# Mutating a nanobody against an S4 domain protein

Our target was an RNA-binding S4 domain-containing protein from Eubacteriales, possibly just one domain of it: MKQQISIDTPFIRLCDLLKYSGAAETGGQAKLVIQSGEVLVNGEVCTMRGKKLYHGDVAAYGGAEYEVCAPSSGSPAPEDPDTAAQPNTPHAGT

We began with this nanobody: QVQLQESGGGLEQAGDSLRLSCAASGLIPNVAGSGWFRQAPGKEREFVAYIGVLTGSLYYTNSVKGRFTISRDNAKNTVYLQMNSLKPEDTAVYYCARIALRDGGGGREVYYYWGQGTQVTVSS

Structure prediction before any mutation:
Amino acid sequence: MKQQISIDTPFIRLCDLLKYSGAAETGGQAKLVIQSGEVLVNGEVCTMRGKKLYHGDVAAYGGAEYEVCAPSSGSPAPEDPDTAAQPNTPHAGT
Amino acid sequence: QVQLQESGGGLEQAGDSLRLSCAASGLIPNVAGSGWFRQAPGKEREFVAYIGVLTGSLYYTNSVKGRFTISRDNAKNTVYLQMNSLKPEDTAVYYCARIALRDGGGGREVYYYWGQGTQVTVSS
């Protein structure tokens, strides 16, 4: 199961993502599961509860994935895939 | 020293099933979880599956979800990967890993113990 988690900042710390998404009910639970190696970030085990996650980063825990959707800083990377034939990128979080 | 040994690889046809095993020769302290990774020719090693010790959380890379299952048998110190509905793109050397945590000067460090790999080849 994959959930997109909208934030209104450029990044969110891993422990806050788990709390904000509801994957962990408390900061203590988030700290425990991260520091116990139960959480992957972009396919790698991450024990740093303060790991900064940016737009497009994915945390995995409990059989679910949580993808960070941050607002563009007013200008999503317009050269990311070439602008030829690109549709407008929808803005995350309004 | 502790060694991990994969077994069960081989040549299969698309649609077939295969079960990989990964036995550890001794105890690894503070294991946080176990995983399977694979490396196809000319590609970097990629994550396939992970099972965490604390909660038994399971995670799979998208291309294998619904087809592969990771499990463990703690009494045998062995981790398995059941691979169903094999596809040619599953062709790779499969590595098992144990992920251990150790206290370092700045907190808990993640250490991977790797097996030597077993070849899985899937023909169409």
């Amino acid at each position: 199961m994959k959930q997109q988690i909208s934030i209104d900042t450029p990044f969110i710390r891993l422990c806050d993502l788990l709390k904000y998404s509801g994957a962990a009910e408390t900061g203590g639970q988030a700290k425990l599961v991260i520091q116990s190696g139960e959480v992957l970030v972009n396919g790698e085990v991450c024990t740093m509860r303060g790991k900064k996650l940016y737009h497009g980063d994915v945390a995995a825990y409990g059989g679910a994935e949580y993808e960070v959707c941050a607002p563009s800083s007013g200008s999503p990377a317009p050269e990311d895939p070439d602008t030829a034939a690109q549709p407008n990128t929808p803005h995350a979080g309004t | 020293q502790v060694q991990l040994q994969e077994s069960g690889g081989g040549l299969e046809q698309a649609g077939d099933s295969l079960r990989l095993s990964c036995a550890a020769s001794g105890l690894i302290p503070n294991v946080a979880g176990s995983g399977w990774f694979r490396q196809a020719p000319g590609k970097e090693r990629e994550f396939v599956a992970y099972i965490g010790v604390l909660t038994g959380s399971l995670y799979y890379t998208n291309s294998v979800k619904g087809r592969f299952t990771i499990s463990r048998d703690n009494a045998k110190n062995t981790v398995y990967l059941q691979m169903n509905s094999l596809k040619p793109e599953d062709t790779a050397v499969y590595y098992c890993a144990r992920i251990a945590l150790r206290d370092g000067g700045g907190g808990r460090e993640v250490y991977y113990y790797w097996g030597q790999g077993t070849q899985v080849t899937v023909s169409s």

The site ran from the target's helical Q35 and S36 through loop residues between G37 and T47, and took in a stretch of strand and loop from A60 to E65. The starting binder met it mainly through CDR2 and CDR3. Numbering is sequential along each chain, not by an antibody scheme.

Keep in mind that every complex was modelled and every binding outcome predicted, not measured. Each variant was made from the best design so far and compared with it.

## Y to H at position 50

Let's start in CDR2, where Y to H at position 50 was predicted to bind far better. Y50 had rested against target L40 and V45 and hydrogen-bonded to the G37 backbone. H50 kept only L40. Binder V53 and L54 lost backbone hydrogen bonds to target E38, while binder A32 reached target G37 and binder Y59 bonded to the target's G63 backbone. Perhaps the smaller ring let its neighbours settle more favorably. H50 was carried forward.

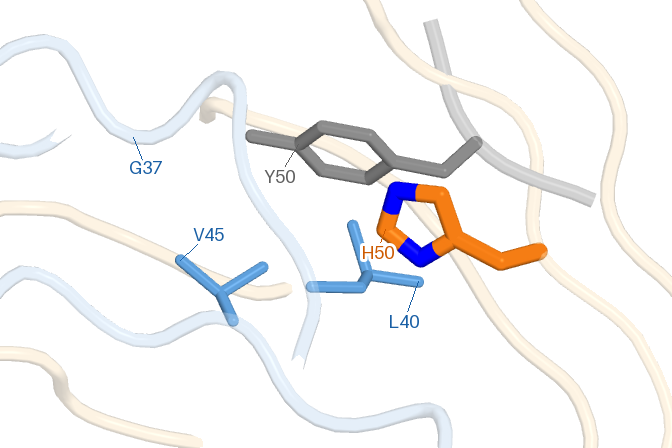
Y to H at position 50, with the old side chain gray, the new one orange, and target G37, L40 and V45 blue. Each close-up shows one of several predicted models, with close polar atoms joined by dashes; a bond that most other predictions lack is treated as absent in the text.

## H to Y at position 50, G to S at position 104

Pairing H to Y at position 50 with G to S at position 104, in CDR3, made the modelled interface deteriorate sharply. Y50 recovered its old contacts, and binder Y59 lost its bond to target G63. Neither residue at 104 steadily touched the target, so the reversal was the likelier cause, though it was not isolated here.

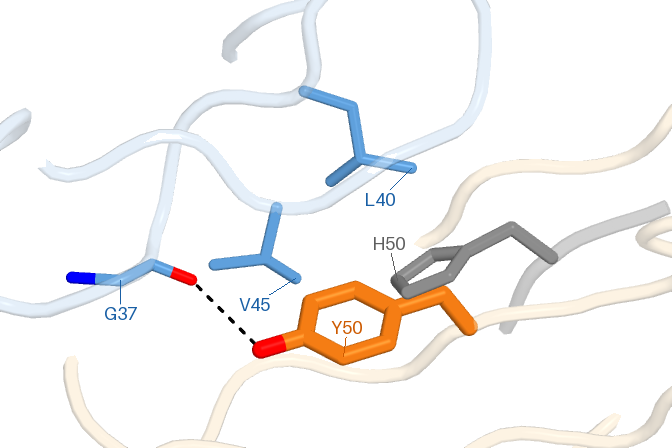
H to Y at position 50, beside target G37, L40 and V45.

## V to F at position 110

In CDR3, V to F at position 110 was predicted to be strongly deleterious. Valine had nestled against target V45 and T47, whereas this variant could not be placed reliably. The aromatic ring may have been too bulky.

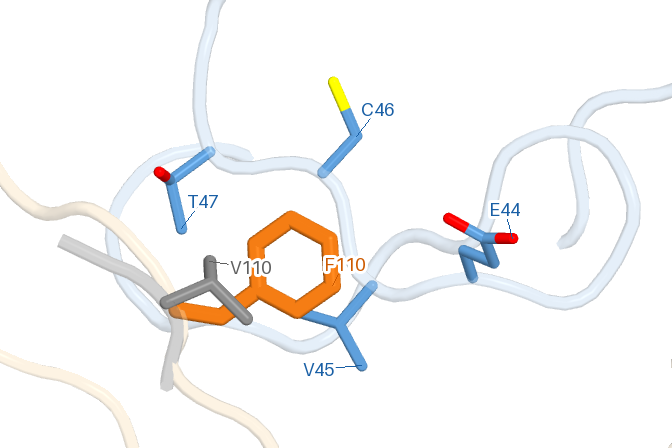
V to F at position 110, overlaid on the earlier pose with target E44, V45, C46 and T47.

## S to G at position 57

The CDR2 mutation S to G at position 57 was predicted to bind much more weakly. Serine had only grazed target G62 and G63, yet its removal left the binding arrangement uncertain. Contacts don't explain that, although glycine might have loosened the loop.

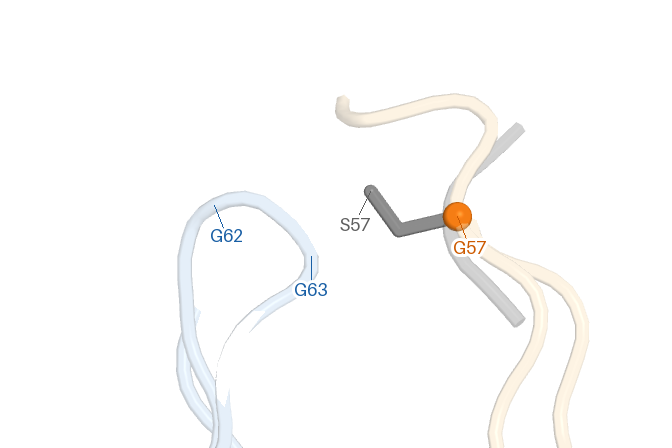
S to G at position 57, overlaid on the earlier pose with target G62 and G63.

## Y to K at position 59, Y to F at position 112

Together, Y to K at position 59 and Y to F at position 112 were far inferior by the score. In CDR2, Y59 had lain against target L40, A60, G63 and E65 and bonded to the G62 and G63 backbones. In CDR3, Y112 had bonded to the target's V45 backbone. With one ring and both hydroxyls gone, no dependable complex emerged, and either mutation could have been responsible.

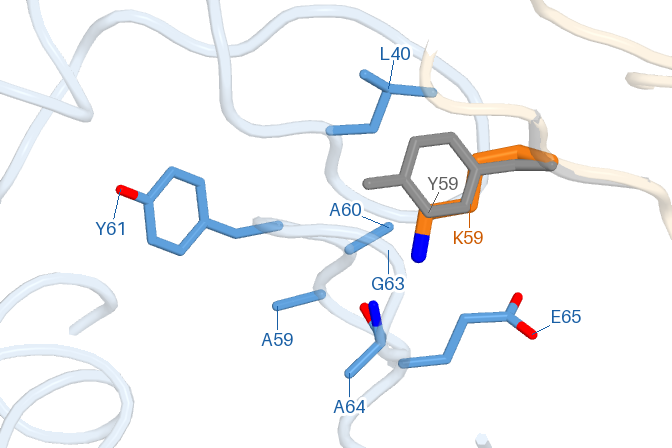
Y to K at position 59, overlaid on the earlier pose near target L40, A60, G63 and E65.

## Y to T at position 112

What about Y to T at position 112 alone? It was predicted to bind far worse, with no convincing placement. Threonine also carries a hydroxyl, but was probably too short to reproduce tyrosine's bond to the target's V45 backbone.

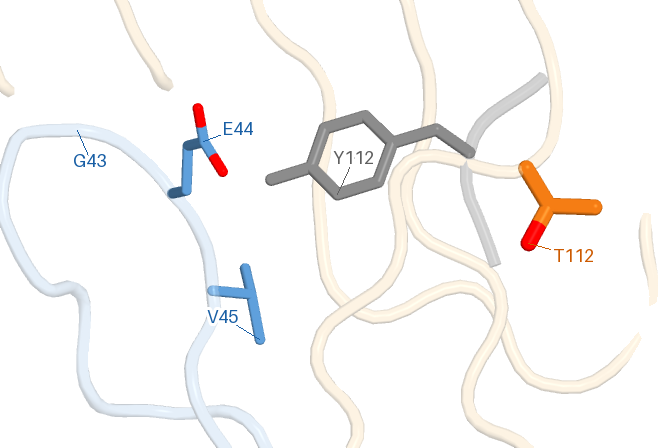
Y to T at position 112, overlaid on the earlier pose with target G43, E44 and V45.

## R to P at position 108

With R to P at position 108, in CDR3, the modelled interface improved. Proline retained arginine's backbone hydrogen bond to target T47 and added packing against Q35 and T47. Its compact ring may have suited that surface or steadied the loop. P108 joined H50 in the best design so far.

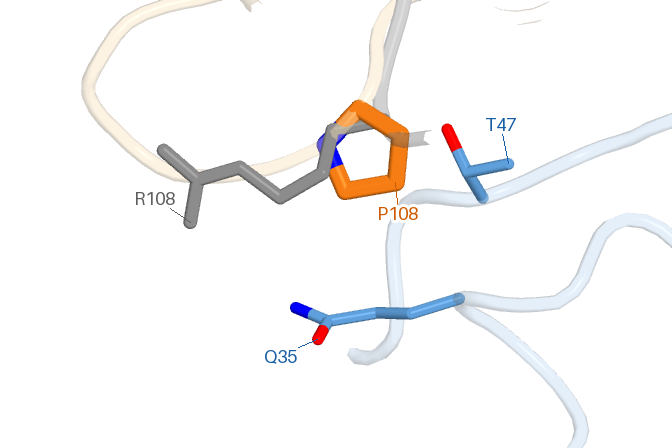
R to P at position 108, beside target Q35 and T47.

## L to M at position 101

Staying in CDR3, L to M at position 101 was predicted to bind more weakly. Leucine had covered target S36 and G37. Methionine touched G37 and T47 instead, and binder A32 lost contact with target G37. A branched side chain perhaps fitted the helix end better than a flexible, linear one.

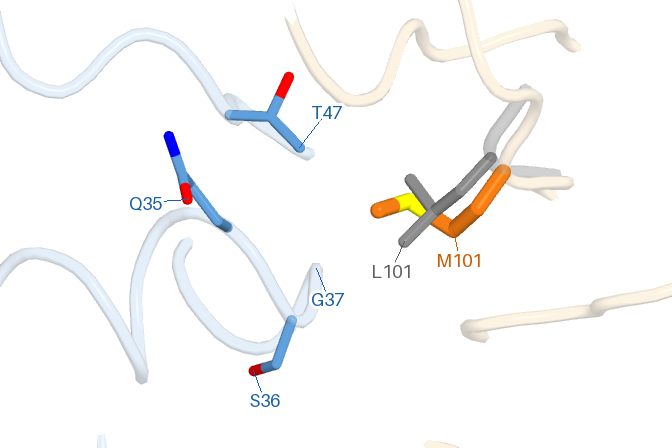
L to M at position 101, beside target Q35, S36, G37 and T47.

## L to S at position 54

Back in CDR2, L to S at position 54 was far inferior by the score. Serine traded leucine's packing against target E38 for a hydrogen bond to it. The binder shifted, separating its F47 from target L40 and its Y59 from target Y61. The new bond apparently could not compensate for the lost packing.

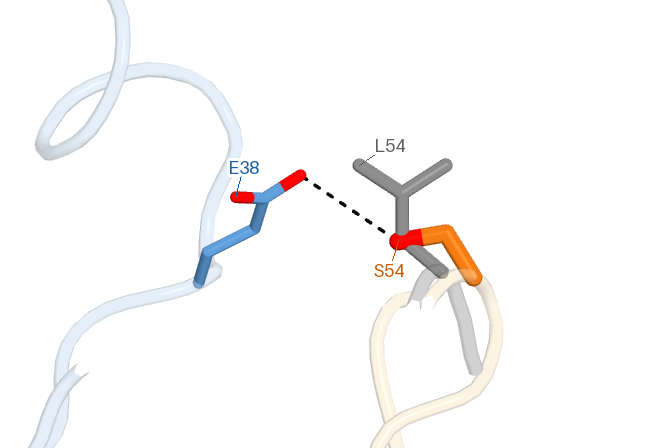
L to S at position 54 beside target E38, with the old binder overlaid on the new pose.

## V to I at position 110

V to I at position 110 added just one carbon, and the modelled interface deteriorated greatly. Isoleucine kept target V45 and T47 and also reached C46, so lost contacts were not the explanation. Taken with phenylalanine, this suggested a tight size limit.

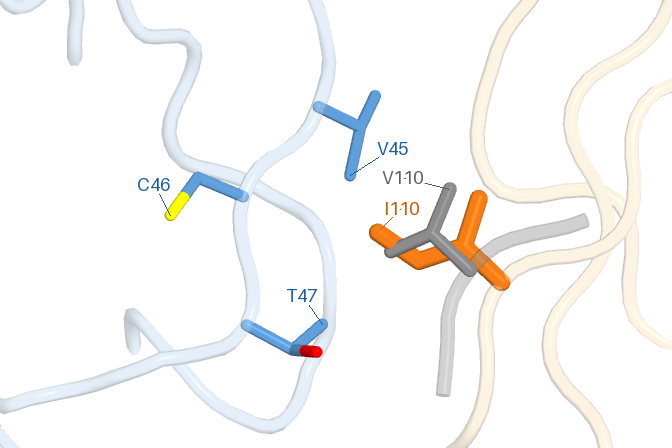
V to I at position 110, beside target V45, C46 and T47.

## T to S at position 55, Y to L at position 59

A CDR2 variant combining T to S at position 55 and Y to L at position 59 was predicted to bind much worse. Its position on the target was unresolved. T55 had bonded to target E38, and Y59 to the backbone of target Y61, G62 and G63. Leucine's side chain cannot hydrogen-bond, which made it a plausible but unproven cause.

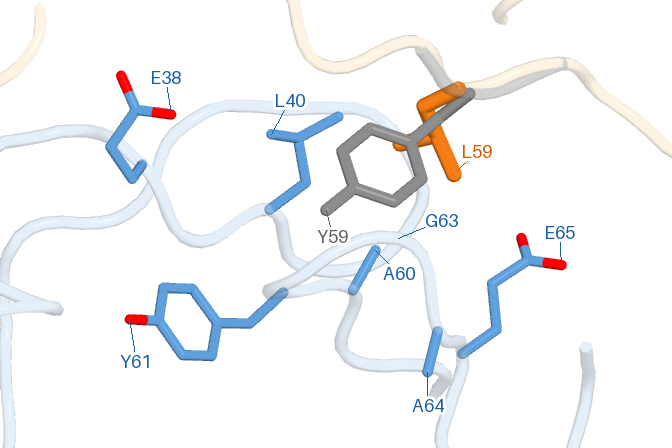
Y to L at position 59, overlaid on the earlier pose near target L40, A60, Y61 and G63.

## P to Y at position 108

P to Y at position 108 was predicted to be highly deleterious. Proline had fitted against target Q35 and T47, but tyrosine yielded no trustworthy arrangement. A broad, rigid ring may have been hard to accommodate there.

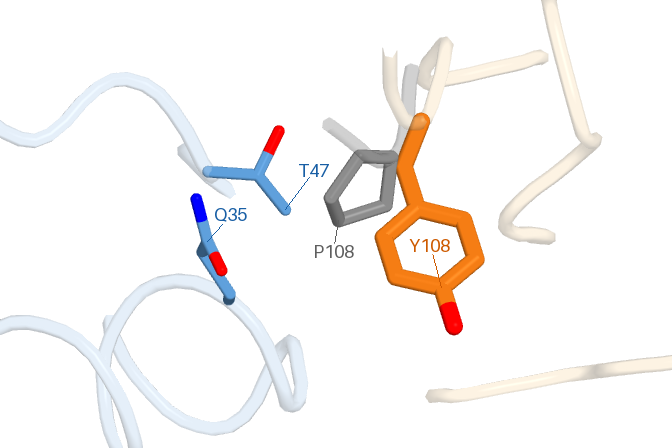
P to Y at position 108, overlaid on the earlier pose with target Q35 and T47.

## Y to R at position 112

Predicted binding was far weaker with Y to R at position 112, and the complex was poorly defined. Arginine is long and donates hydrogen bonds, so reach alone seemed insufficient. Tyrosine's ring may have aimed its hydroxyl at the target's V45 backbone.

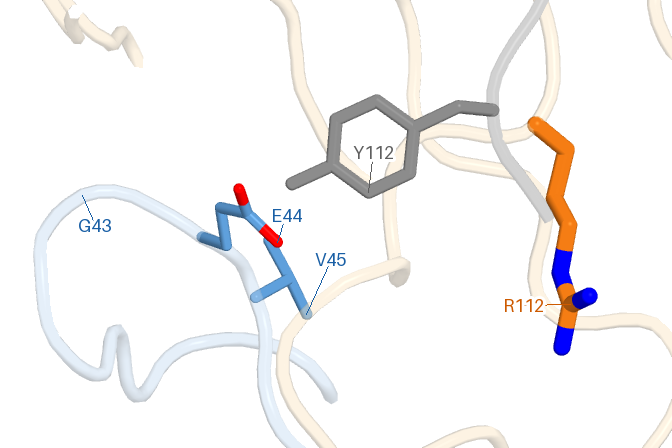
Y to R at position 112, overlaid on the earlier pose with target G43, E44 and V45.

## I to A at position 99, Y to F at position 111

The CDR3 variant with I to A at position 99 and Y to F at position 111 was predicted to bind more tightly. Alanine, like isoleucine, touched target V45, while neither residue at 111 made steady contact. Binder Y112 gained packing against target E44, and binder F47 left target L40. Less bulk at 99 might have let the loop settle, but neither mutation was tested alone. Both were carried forward.

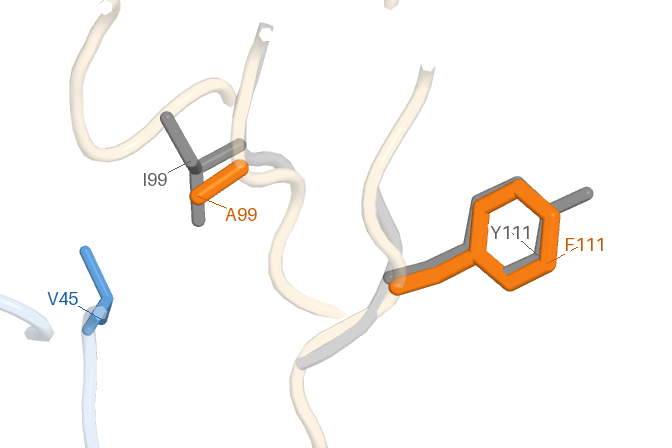
I to A at position 99 and Y to F at position 111, with target V45.

## H to Y at position 50, A to I at position 99

Two reversals, H to Y at position 50 and A to I at position 99, made the modelled interface deteriorate severely. H50 had touched target L40, and A99 target V45. With both enlarged, the binder could not be confidently positioned. That agreed with the earlier preference for histidine, without separating the two effects.

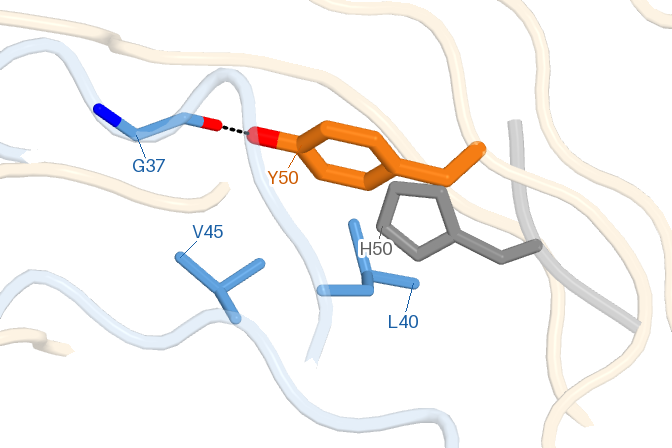
H to Y at position 50, shown with target G37, L40 and V45.

## L to I at position 54

L to I at position 54 was predicted to be neutral. Both isomers leaned against target E38, suggesting that nonpolar bulk mattered more than exact branching. The best design so far kept leucine.

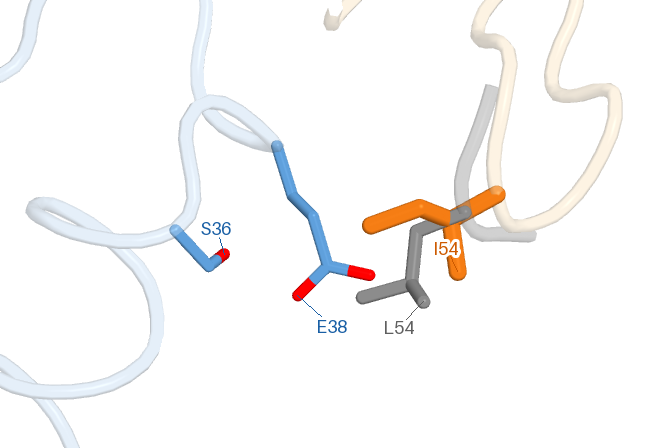
L to I at position 54, beside target S36 and E38.

## S to D at position 57

S to D at position 57 was much inferior by the score. Serine had merely brushed target G63, yet aspartate left no reliable fit. Since glycine had also fared badly, serine may have supported the loop's shape in a way that target contacts didn't reveal.

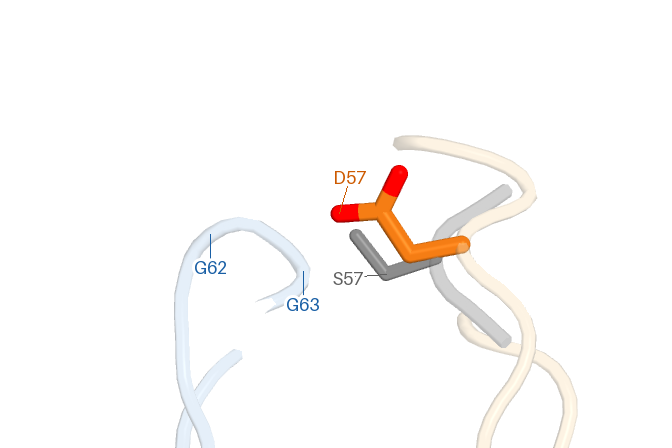
S to D at position 57, overlaid on the earlier pose with target G62 and G63.

## P to R at position 108

The reversal P to R at position 108 left predicted binding about the same. Arginine lost the packing against target Q35 but preserved the backbone bond to T47. Proline stayed, although its earlier advantage seemed to depend on the surrounding sequence.

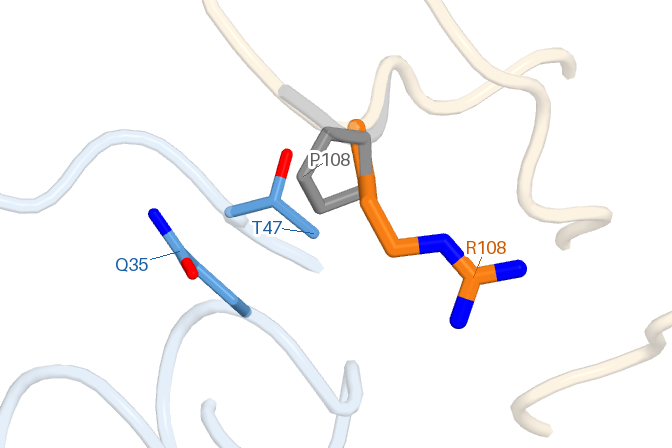
P to R at position 108, beside target Q35 and T47.

## L to N at position 101

With L to N at position 101, the nanobody was predicted to bind far worse. Leucine's contacts with target S36 and G37 gave way to an uncertain complex. Asparagine is similarly branched but polar, so nonpolar character probably mattered alongside shape.

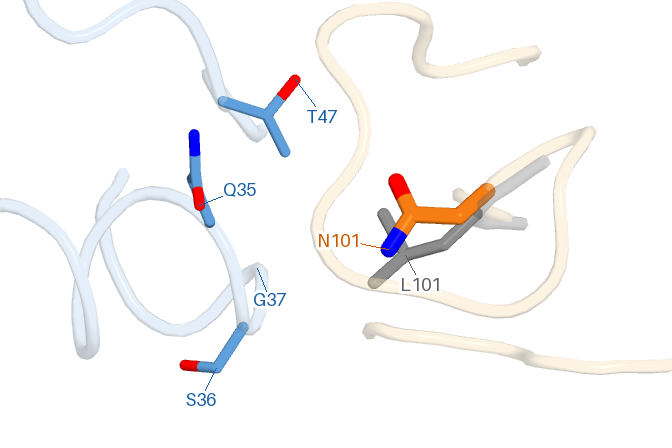
L to N at position 101, overlaid on the earlier pose with target Q35, S36, G37 and T47.

## The resulting design

The overall best carried H50, A99, P108 and F111: QVQLQESGGGLEQAGDSLRLSCAASGLIPNVAGSGWFRQAPGKEREFVAHIGVLTGSLYYTNSVKGRFTISRDNAKNTVYLQMNSLKPEDTAVYYCARAALRDGGGGPEVFYYWGQGTQVTVSS

It was predicted to bind far better than the start, with moderate confidence in its modelled interface. Its framework also took part: F37 met target E44, F47 met target G43, and K65 formed a salt bridge with target E65.

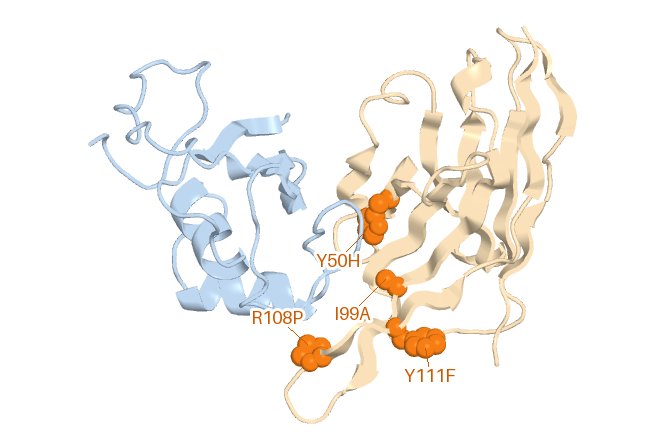
The whole final complex, with the target pale blue, the binder pale orange, and side chains that differ from the start as orange spheres.

## What this target wants from a binder

So what did the predictions favor? They favored binder tyrosines that both packed and hydrogen-bonded to backbone, Y59 along target Y61 to G63 and Y112 at target E44 and V45. Around these, they preferred branched nonpolar side chains: leucine or isoleucine at 54 against target E38, leucine at 101 over target S36 and G37, and valine at 110 against target V45 and T47.

They also preferred histidine over tyrosine at binder position 50, serine at 57, and A99 with F111 as a pair. At 108, proline or arginine preserved the backbone bond to target T47.

The predictions argued against enlarging binder position 110, placing tyrosine at 108 or methionine at 101, making 54 or 101 polar, and replacing S57, Y59 or Y112. On this surface, an added contact or hydrogen bond did not by itself mean better predicted binding.